Engineer: How does an antibody hold a surface where long, charged arginines lie beside small nonpolar side chains and exposed backbone? That is the problem at this site on a winged helix-turn-helix DNA-binding protein from Streptosporangiaceae.

The target is: MTSDGDHPGRHSWTFLSNHAHVLACLDRDPDATMREVAAQVGITLRGVQAIVADLAREGYVHVERQGRRNHYTVLRDRPLRHPLERHASVGGLLGALRPEQAAHRADVG

The starting Fv, with heavy chain HC and light chain LC, is: VH: QVQLQQSGAELVKPGASVKISCKASGYTFTSYYMNWVKQRPGKGLEWIGQINPKIGLTNYNGKFKGKATLTADKSSSTAYMQFSSLTSEDSAVYFCARAGLNFFKGFEYWGQGTTLTVSS VL: DIQMTQTTSSLSASLGDRVSISCRASQDIADNLNWYQQKPDGTVKLLIHYADTLQSGVPSRFSGSGFGTDYSLTITNLEQEDIATYFCQQTNILPFTFGAGTKLEIK

Here is the predicted structure of the unmutated complex.
């Protein structure tokens, strides 16, 4: 078990797992490379690839070719996994993480 | 032990359709992507596509889109690849190949291959 | 599509030799480079994934290296059973693509 204190410039823990961090990165930029996602999350390239594979295998992300790159579609309607969270969707979680300006389009309720 | 047992050789006429099967055993079928690969005599290997048997989603190499259709039957742990409108260029050996838990890591187990011959 | 180039189509070496097989990708593949061995009877075996990680049960005389676009497979202390065709494959960007293969013969 690794502690969150292994990440430079952070306190010893964060509220969300790296699976959630990767989802947020891909939702914001579906055409991101795995190197870019790794840099943003602050983990190894191999670590991001393993997380994306988990997400794809369990049906939270669909990987497709688009143009010259992989395109990562986050499946926002899927419920979260933990029994404490299963009433919420991926989209609900990611919506809570959005900057205010993006979330303030006409039907933000 | 993991095994991928493919259906037997096929000899068909141009314009026909064929369906090749790949029966998996020795592991949880729905936990791993299944891939299909083409090898013509004296040629390299071509990736045809993949299917996630848990949710049925597929990816195809654009060269085979509209030509090949990948499906999976969870109840029999069997993956299928169907070709339509066959031509002599489709004559090849076709492999099913199981990815590891991380589909970026390559194909850990391969079927024995199915020879398809398309001749008039 | 990413082109995977193995410039050497066949290679002849002696028992006990050291050989290296090169593979070049047309763009960065983030170390998602795999090596396969295809025996003369047609059977295919994954040797190495992620450029340098040996699959379980593969002899330590096989090793992989490389970075970015340039990768190699090295076989030391060649044995008779190493007669095969070796393929590289990238699994970074769909569609997955293979090199044309390098056939190794023991003279």
């Amino acid at each position: 078990m690794t502690s969150d204190g292994d990440h430079p410039g952070r306190h010893s823990w964060t509220f969300l797992s790296n699976h959630a961090h990767v989802l947020a990165c891909l939702d914001r930029d579906p055409d991101a490379t795995m190197r870019e996602v790794a840099a943003q999350v602050g983990i190894t390239l191999r670590g991001v690839q393993a997380i994306v594979a988990d997400l794809a295998r369990e049906g939270y992300v669909h990987v497709e070719r688009q143009g010259r790159r992989n395109h990562y579609t986050v499946l926002r309607d899927r419920p979260l996994r933990h029994p404490l969270e299963r009433h919420a969707s991926v989209g609900g979680l990611l919506g809570a993480l959005r900057p205010e300006q993006a979330a303030h389009r006409a039907d933000v309720g | 032990q993991v095994q991928l047992q493919q259906s037997g050789a096929e000899l068909v006429k141009p314009g026909a359709s064929v369906k090749i099967s790949c029966k998996a055993s020795g592991y949880t079928f729905t936990s791993y992507y299944m891939n299909w690969v083409k090898q013509r005599p004296g040629k390299g290997l071509e990736w045809i596509g993949q299917i996630n048997p848990k949710i049925g989603l597929t990816n195809y190499n654009g060269k085979f889109k509209g030509k090949a259709t990948l499906t999976a039957d969870k109840s029999s742990s069997t993956a299928y690849m169907q070709f339509s409108s066959l031509t002599s260029e489709d004559s090849a050996v076709y492999f099913c190949a199981r990815a590891g838990l991380n589909f970026f890591k390559g194909f850990e187990y391969w079927g024995q291959g199915t020879t398809l011959t398309v001749s008039s | 599509d990413i082109q995977m180039t193995q410039t050497t189509s066949s290679l002849s070496a002696s028992l006990g030799d050291r050989v290296s097989i090169s593979c070049r990708a047309s763009q960065d593949i983030a170390d998602n480079l795999n090596w396969y061995q295809q025996k003369p009877d047609g059977t295919v075996k994954l040797l190495i994934h992620y450029a340098d990680t040996l699959q379980s049960g593969v002899p330590s005389r096989f090793s992989g290296s490389g970075f970015g676009t340039d990768y190699s497979l090295t076989i030391t202390n060649l044995e008779q059973e190493d007669i095969a065709t070796y393929f590289c494959q990238q699994t970074n960007i769909l569609p997955f693509t293979f090199g044309a293969g390098t056939k190794l013969e023991i003279k």

Analyst: Every structure and effect on binding here is a computational prediction, not a measurement. Numbering runs sequentially along each chain, and residues without HC or LC belong to the target. Each trial edits the reference, the best design so far.

Engineer: HC Tyr33, in CDR-H1, grazes Ala56 and Arg57. Is HC Tyr33 to Arg better, worse or the same for binding?

Analyst: Far worse, by prediction. The variant has no reliable pose, so I can only infer that a positive charge sits poorly near Arg57, or that the ring is missed.

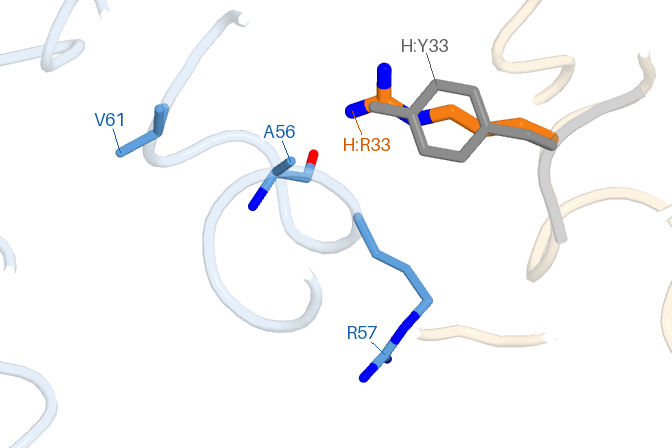
HC Tyr33 to Arg, laid onto the earlier pose near Ala56, Arg57 and Val61, with the old side chain gray, the new one orange and target residues blue. Only one of the repeated predictions is pictured each time, with dashes for its possible hydrogen bonds; the text counts only contacts that most of the models share.

Engineer: LC Tyr50, in CDR-L2, rests against Arg46. What would you expect from LC Tyr50 to Phe?

Analyst: Expect stronger binding, so this becomes the reference. The ring still lies against Arg46. Dropping the hydroxyl may spare the cost of partly burying a polar group.

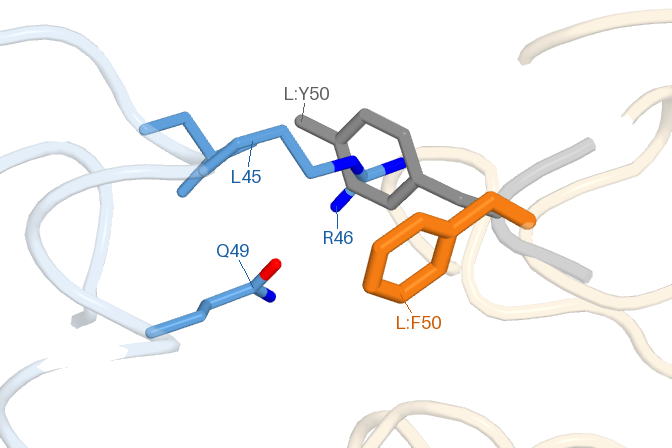
LC Tyr50 to Phe, with Leu45, Arg46 and Gln49.

Engineer: HC Tyr33 now packs against Ala56, and LC Ala30, in CDR-L1, has a backbone hydrogen bond with Arg46. Would HC Tyr33 to Asp with LC Ala30 to Val compromise the hold?

Analyst: Yes, the predicted hold is much weaker. The valine reaches Arg35 and Leu45, but the aspartate finds no steady partner. HC Ile55 also loses Gly59, and LC Ile93 and LC Leu94 lose Arg65. Losing the ring is a plausible cause, though the two edits cannot be separated.

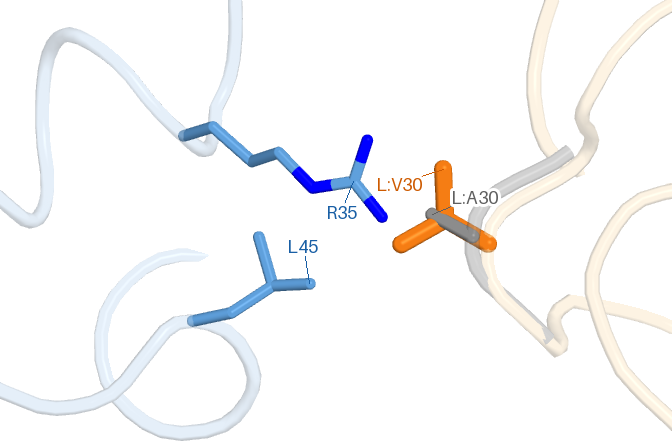
LC Ala30 to Val, with Arg35 and Leu45.

Engineer: HC Thr58, in CDR-H2, only brushes His62. How does HC Thr58 to Ile compare with the reference?

Analyst: It is predicted to be far worse. Isoleucine brushes His62 too, and HC Tyr33 even gains a hydrogen bond to the Ala56 backbone. The contacts don't explain the drop.

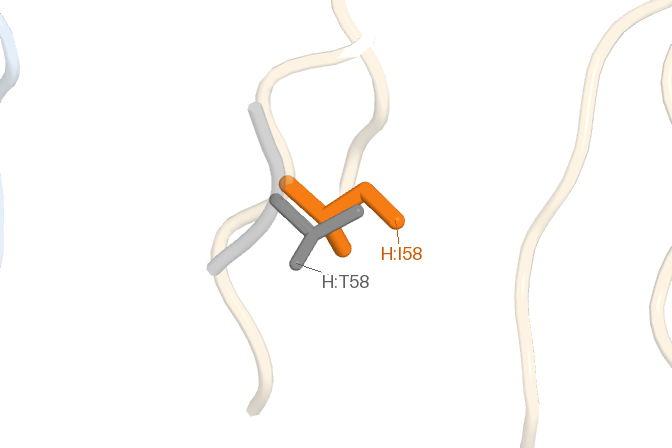
HC Thr58 to Ile, with no target residue close enough to be drawn.

Engineer: LC Ile93, in CDR-L3, leans on Arg65. What should LC Ile93 to Glu do?

Analyst: Expect roughly unchanged binding, and the reference stays. Glutamate packs against Arg69 instead, with no salt bridge. Nearby arginines apparently don't guarantee a reward for an acid, perhaps because water already satisfies the charges.

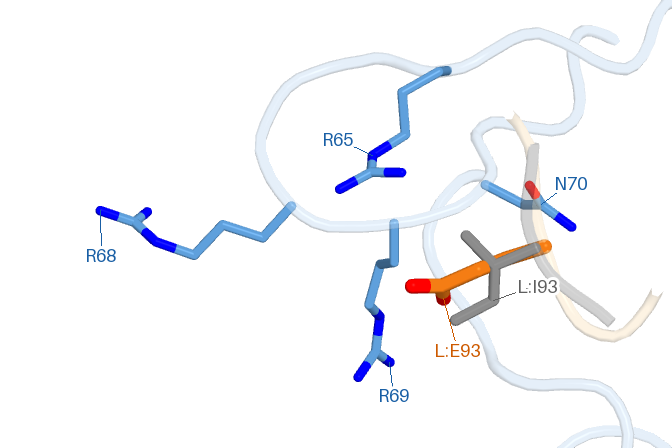
LC Ile93 to Glu, with Arg65, Arg68, Arg69 and Asn70.

Engineer: HC Asn102, in CDR-H3, sits against Ala53. Would HC Asn102 to Thr loosen the grip?

Analyst: Yes, severely in the prediction, and no dependable pose emerges. Threonine is similar in size, but it branches next to the backbone and lacks the amide. Either difference might matter so close to the target's helix.

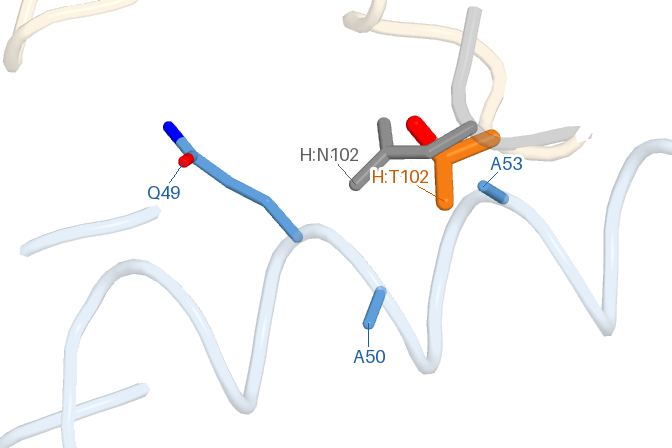
HC Asn102 to Thr, with Gln49, Ala50 and Ala53.

Engineer: LC Asp28, in CDR-L1, forms a salt bridge with Arg35, and LC Phe50 lies on Arg46. Is LC Asp28 to Gln with LC Phe50 to Asp better, worse or the same?

Analyst: Far worse, as computed, with the binder's placement uncertain. The pair removes both a bridging charge and a packing ring, and I can't say which matters more.

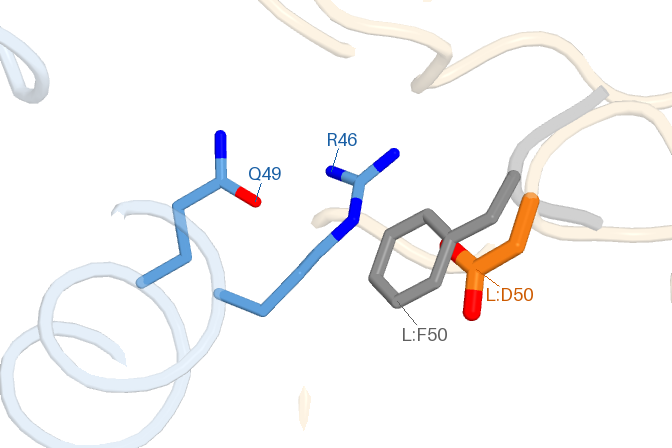
LC Phe50 to Asp, with Arg46 and Gln49.

Engineer: LC Leu94, in CDR-L3, packs against Val63 and Glu64, while its backbone hydrogen-bonds with Arg65 and Asn70. What do you expect of LC Leu94 to Arg?

Analyst: Expect much weaker binding. There is no trustworthy pose to inspect, but a charge probably suits neither the nonpolar Val63 nor the neighboring Arg65, even with Glu64 nearby.

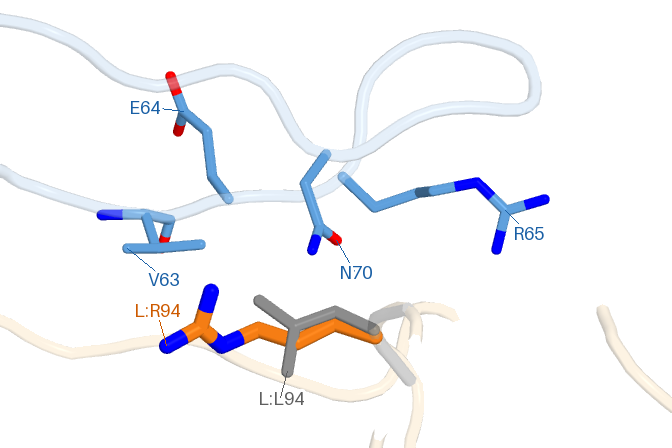
LC Leu94 to Arg, laid onto the earlier pose near Val63, Glu64, Arg65 and Asn70.

Engineer: HC Tyr32, in CDR-H1, has no steady target contact. HC Asn52, in CDR-H2, hydrogen-bonds to the backbone of Ala56 and Arg57. Would HC Tyr32 to Phe with HC Asn52 to Pro compromise the hold?

Analyst: Yes, the modelled hold weakens. Neither new residue keeps steady contact, and HC Tyr33 loses its packing on Ala56. Proline cannot donate the amide's hydrogen bonds, which makes it the likelier cause, although it isn't tried alone.

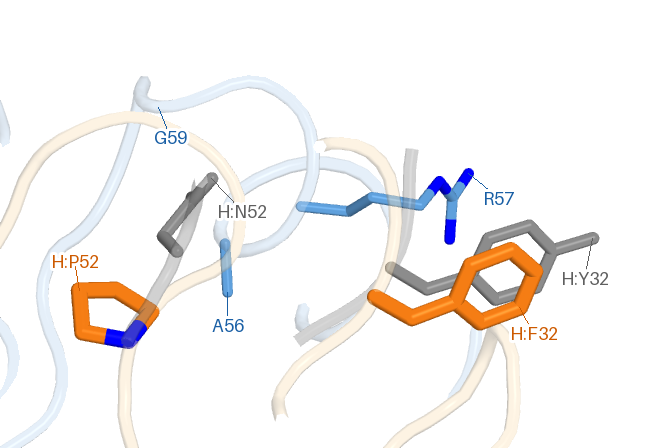
HC Asn52 to Pro and HC Tyr32 to Phe, with Ala56, Arg57 and Gly59.

Engineer: LC Asn92, in CDR-L3, hydrogen-bonds with Asn70 through its own backbone. Where does LC Asn92 to His stand?

Analyst: It is predicted to bind better and becomes the reference. The same backbone bond remains and no new contact appears, so the reason is unclear. Histidine might support the loop's shape.

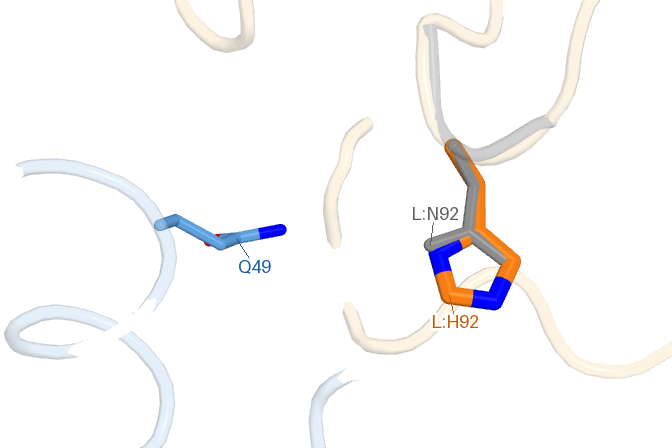
LC Asn92 to His, with Gln49.

Engineer: HC Leu101, in CDR-H3, packs against Arg57 and has a backbone hydrogen bond with it. What would HC Leu101 to Phe bring?

Analyst: Expect far weaker binding. The ring touches Ala53, Ala56 and Arg57, but the backbone bond is gone. The bulkier side chain may shift the loop, so wider contact need not mean better fit.

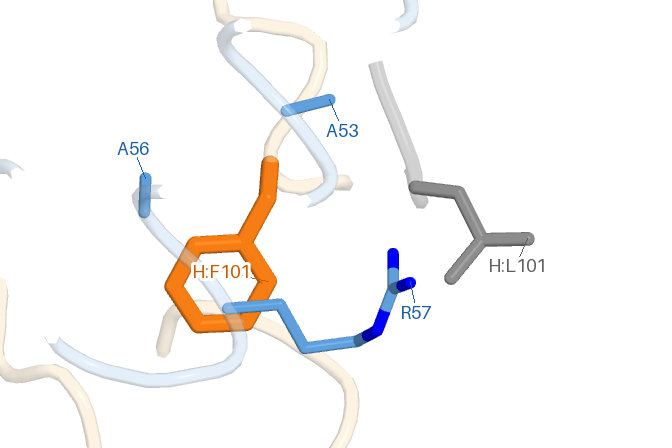
HC Leu101 to Phe, with the old binder laid onto the new pose near Ala53, Ala56 and Arg57.

Engineer: HC Lys54, in CDR-H2, packs against Glu58 and forms a salt bridge with it. Would HC Lys54 to Gly with HC Leu101 to Asp, at that same Arg57 contact, weaken the hold?

Analyst: Yes, greatly, according to the prediction. Glycine loses Glu58. Aspartate keeps the backbone bond to Arg57, but neither packs against it nor forms a salt bridge. HC Phe103 gains contact with Val63, which evidently doesn't compensate. Either edit could be responsible.

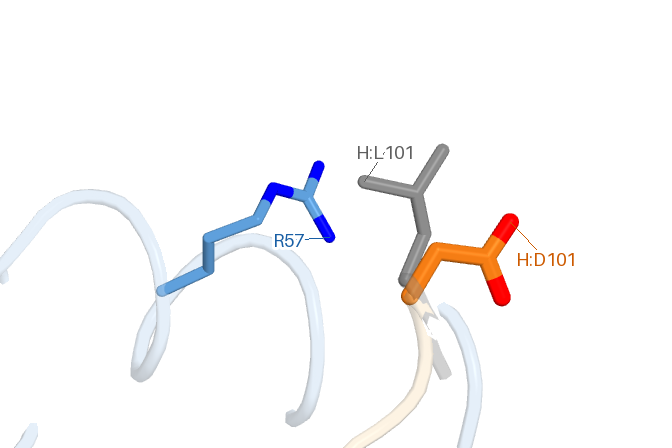
HC Leu101 to Asp, with Arg57.

Engineer: In this reference, LC Ile93 touches Arg65 and Asn70. Is LC Ile93 to Leu better, worse or the same?

Analyst: Better in the prediction, and it is carried forward. Leucine lies against Arg65 and Arg69. Branching farther from the backbone may let it fit their hydrocarbon stems better than isoleucine does, without the charge that glutamate brings.

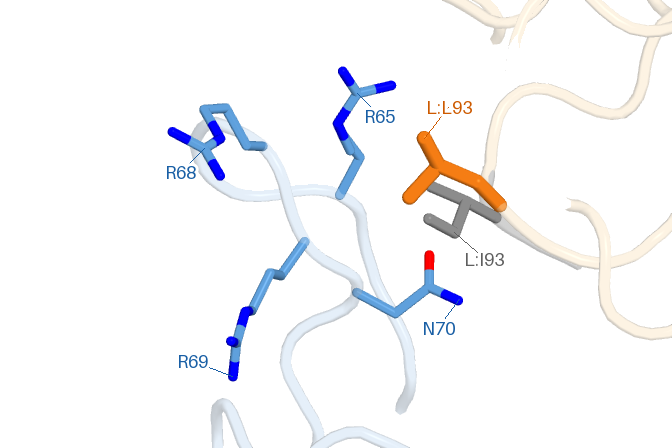
LC Ile93 to Leu, with Arg65, Arg68, Arg69 and Asn70.

Engineer: LC Phe50 still rests on Arg46. What would you expect from LC Phe50 to Trp?

Analyst: Expect weaker binding. Tryptophan also packs against Arg46, with no added partner. Since phenylalanine outranks both it and tyrosine, I infer a preference for a compact ring without polar groups.

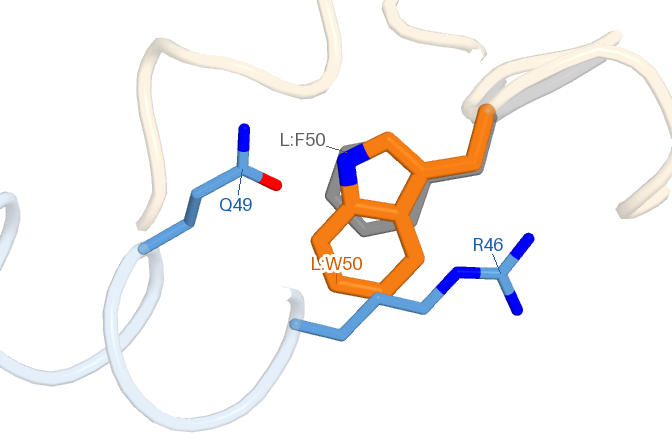
LC Phe50 to Trp, with Arg46 and Gln49.

Engineer: HC Ile55, in CDR-H2, covers Gly59. Would HC Ile55 to Lys compromise the hold?

Analyst: Yes, it is predicted to weaken. Lysine puts its positive charge close to Arg78, and repulsion together with lost nonpolar packing is the likely cost. HC Phe104 picks up Val52, apparently to little benefit.

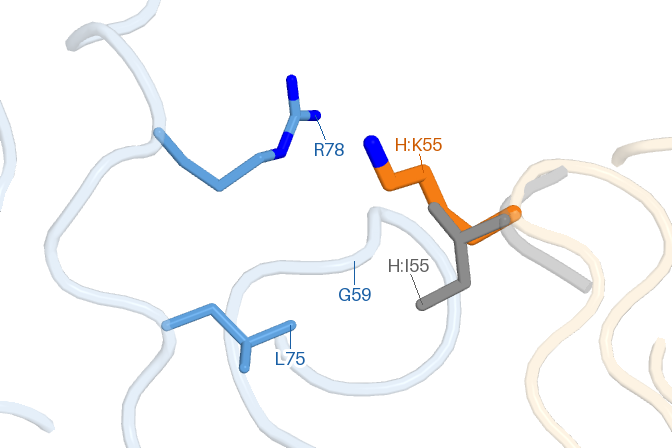
HC Ile55 to Lys, with Gly59, Leu75 and Arg78.

Engineer: In CDR-H3, HC Asn102 touches Ala53, and HC Phe103 touches Ala53 and Ala56. How does HC Asn102 to Gly with HC Phe103 to Gly compare?

Analyst: Far worse, as modelled, with no convincing pose. Two glycines remove the side chains covering those alanines and probably make the loop floppier. Their separate effects are unknown.

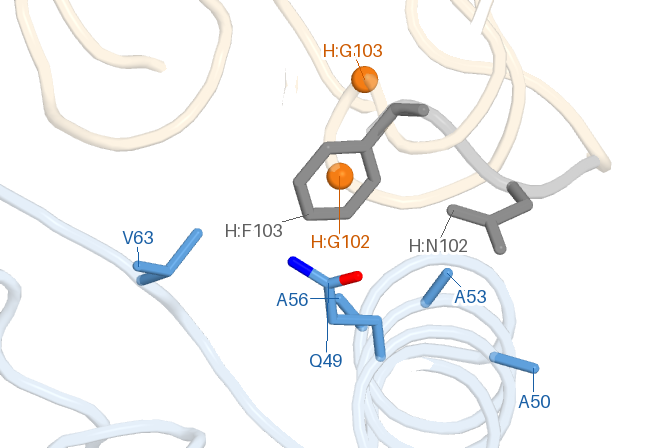
HC Asn102 to Gly and HC Phe103 to Gly, laid onto the earlier pose near Gln49, Ala53, Ala56 and Val63.

Engineer: What should happen with HC Asn102 to Ile alone, at that Ala53 contact?

Analyst: Expect much weaker binding, again without a reliable pose. Polar threonine and nonpolar isoleucine both fare badly, which suggests that the asparagine's particular shape or amide matters.

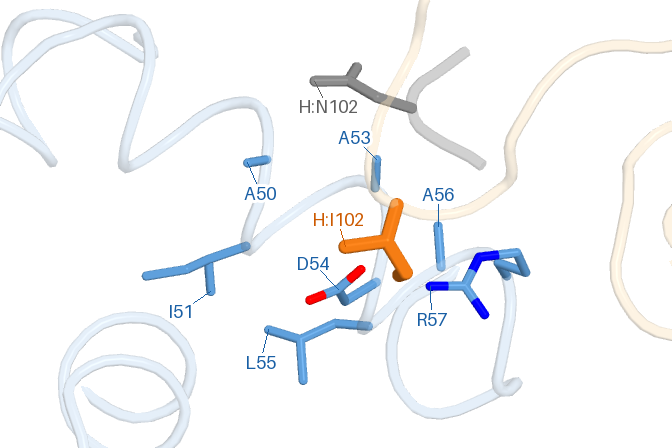
HC Asn102 to Ile, laid onto the earlier pose near Ala50, Ala53, Asp54 and Arg57.

Engineer: LC Ala30 has its backbone bond with Arg46. LC Leu94 packs against Val63 and Glu64, with backbone bonds to Arg65 and Asn70. Would LC Ala30 to Phe with LC Leu94 to Phe compromise the hold?

Analyst: No, the predicted hold tightens, and both edits enter the reference. LC Phe30 packs against Arg35, LC Phe94 packs against Val63, and both keep their backbone bonds. LC Asp28 loses its salt bridge with Arg35. The rings' packing may outweigh that loss, but neither edit can take the credit alone.

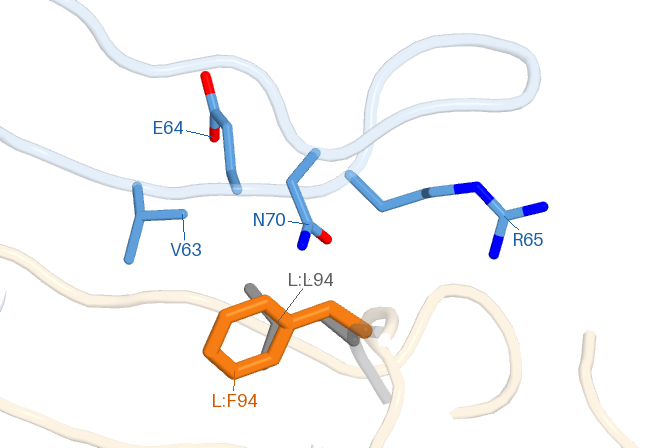
LC Leu94 to Phe, with Val63, Glu64, Arg65 and Asn70.

Engineer: Which design is best overall?

Analyst: That one, which carries LC Ala30 to Phe, LC Tyr50 to Phe, LC Asn92 to His, LC Ile93 to Leu and LC Leu94 to Phe. Its modelled interface is confident, and its predicted binding is far better than the start's.

Its sequence is: VH: QVQLQQSGAELVKPGASVKISCKASGYTFTSYYMNWVKQRPGKGLEWIGQINPKIGLTNYNGKFKGKATLTADKSSSTAYMQFSSLTSEDSAVYFCARAGLNFFKGFEYWGQGTTLTVSS VL: DIQMTQTTSSLSASLGDRVSISCRASQDIFDNLNWYQQKPDGTVKLLIHFADTLQSGVPSRFSGSGFGTDYSLTITNLEQEDIATYFCQQTHLFPFTFGAGTKLEIK

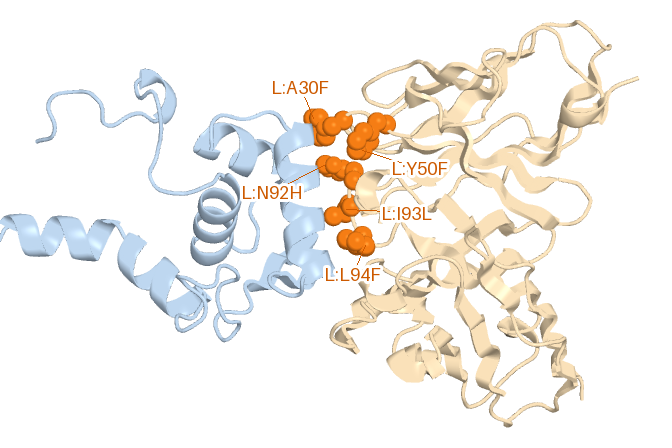
The whole final complex, with the target pale blue, the binder pale orange and the side chains that differ from the start as orange spheres.

Engineer: So what does this target want from a binder?

Analyst: The predictions favor keeping the HC side as it starts. That means a ring at HC Tyr33 over Ala56 and Arg57, an amide at HC Asn52 for their backbone, and nonpolar side chains at HC Ile55 on Gly59 and HC Leu101 on Arg57. HC Asn102 and HC Phe103 cover Ala53, and HC Lys54 pairs with Glu58. The evidence for HC Asn52, HC Lys54 and HC Phe103 comes only from paired edits.

On the LC side, they favor nonpolar surfaces against the arginines: LC Phe50 on Arg46, LC Leu93 on Arg65 and Arg69, and, as a pair, LC Phe30 on Arg35 with LC Phe94 on Val63. LC His92 is also favored, and the CDR-L3 backbone bonds to Arg65 and Asn70 persist.

They disfavor positive charge at HC positions 33 and 55 and LC position 94, larger rings at HC position 101 and LC position 50, isoleucine at HC position 58, and threonine or isoleucine at HC position 102. Despite all the arginines, no trial that adds an acid improves predicted binding.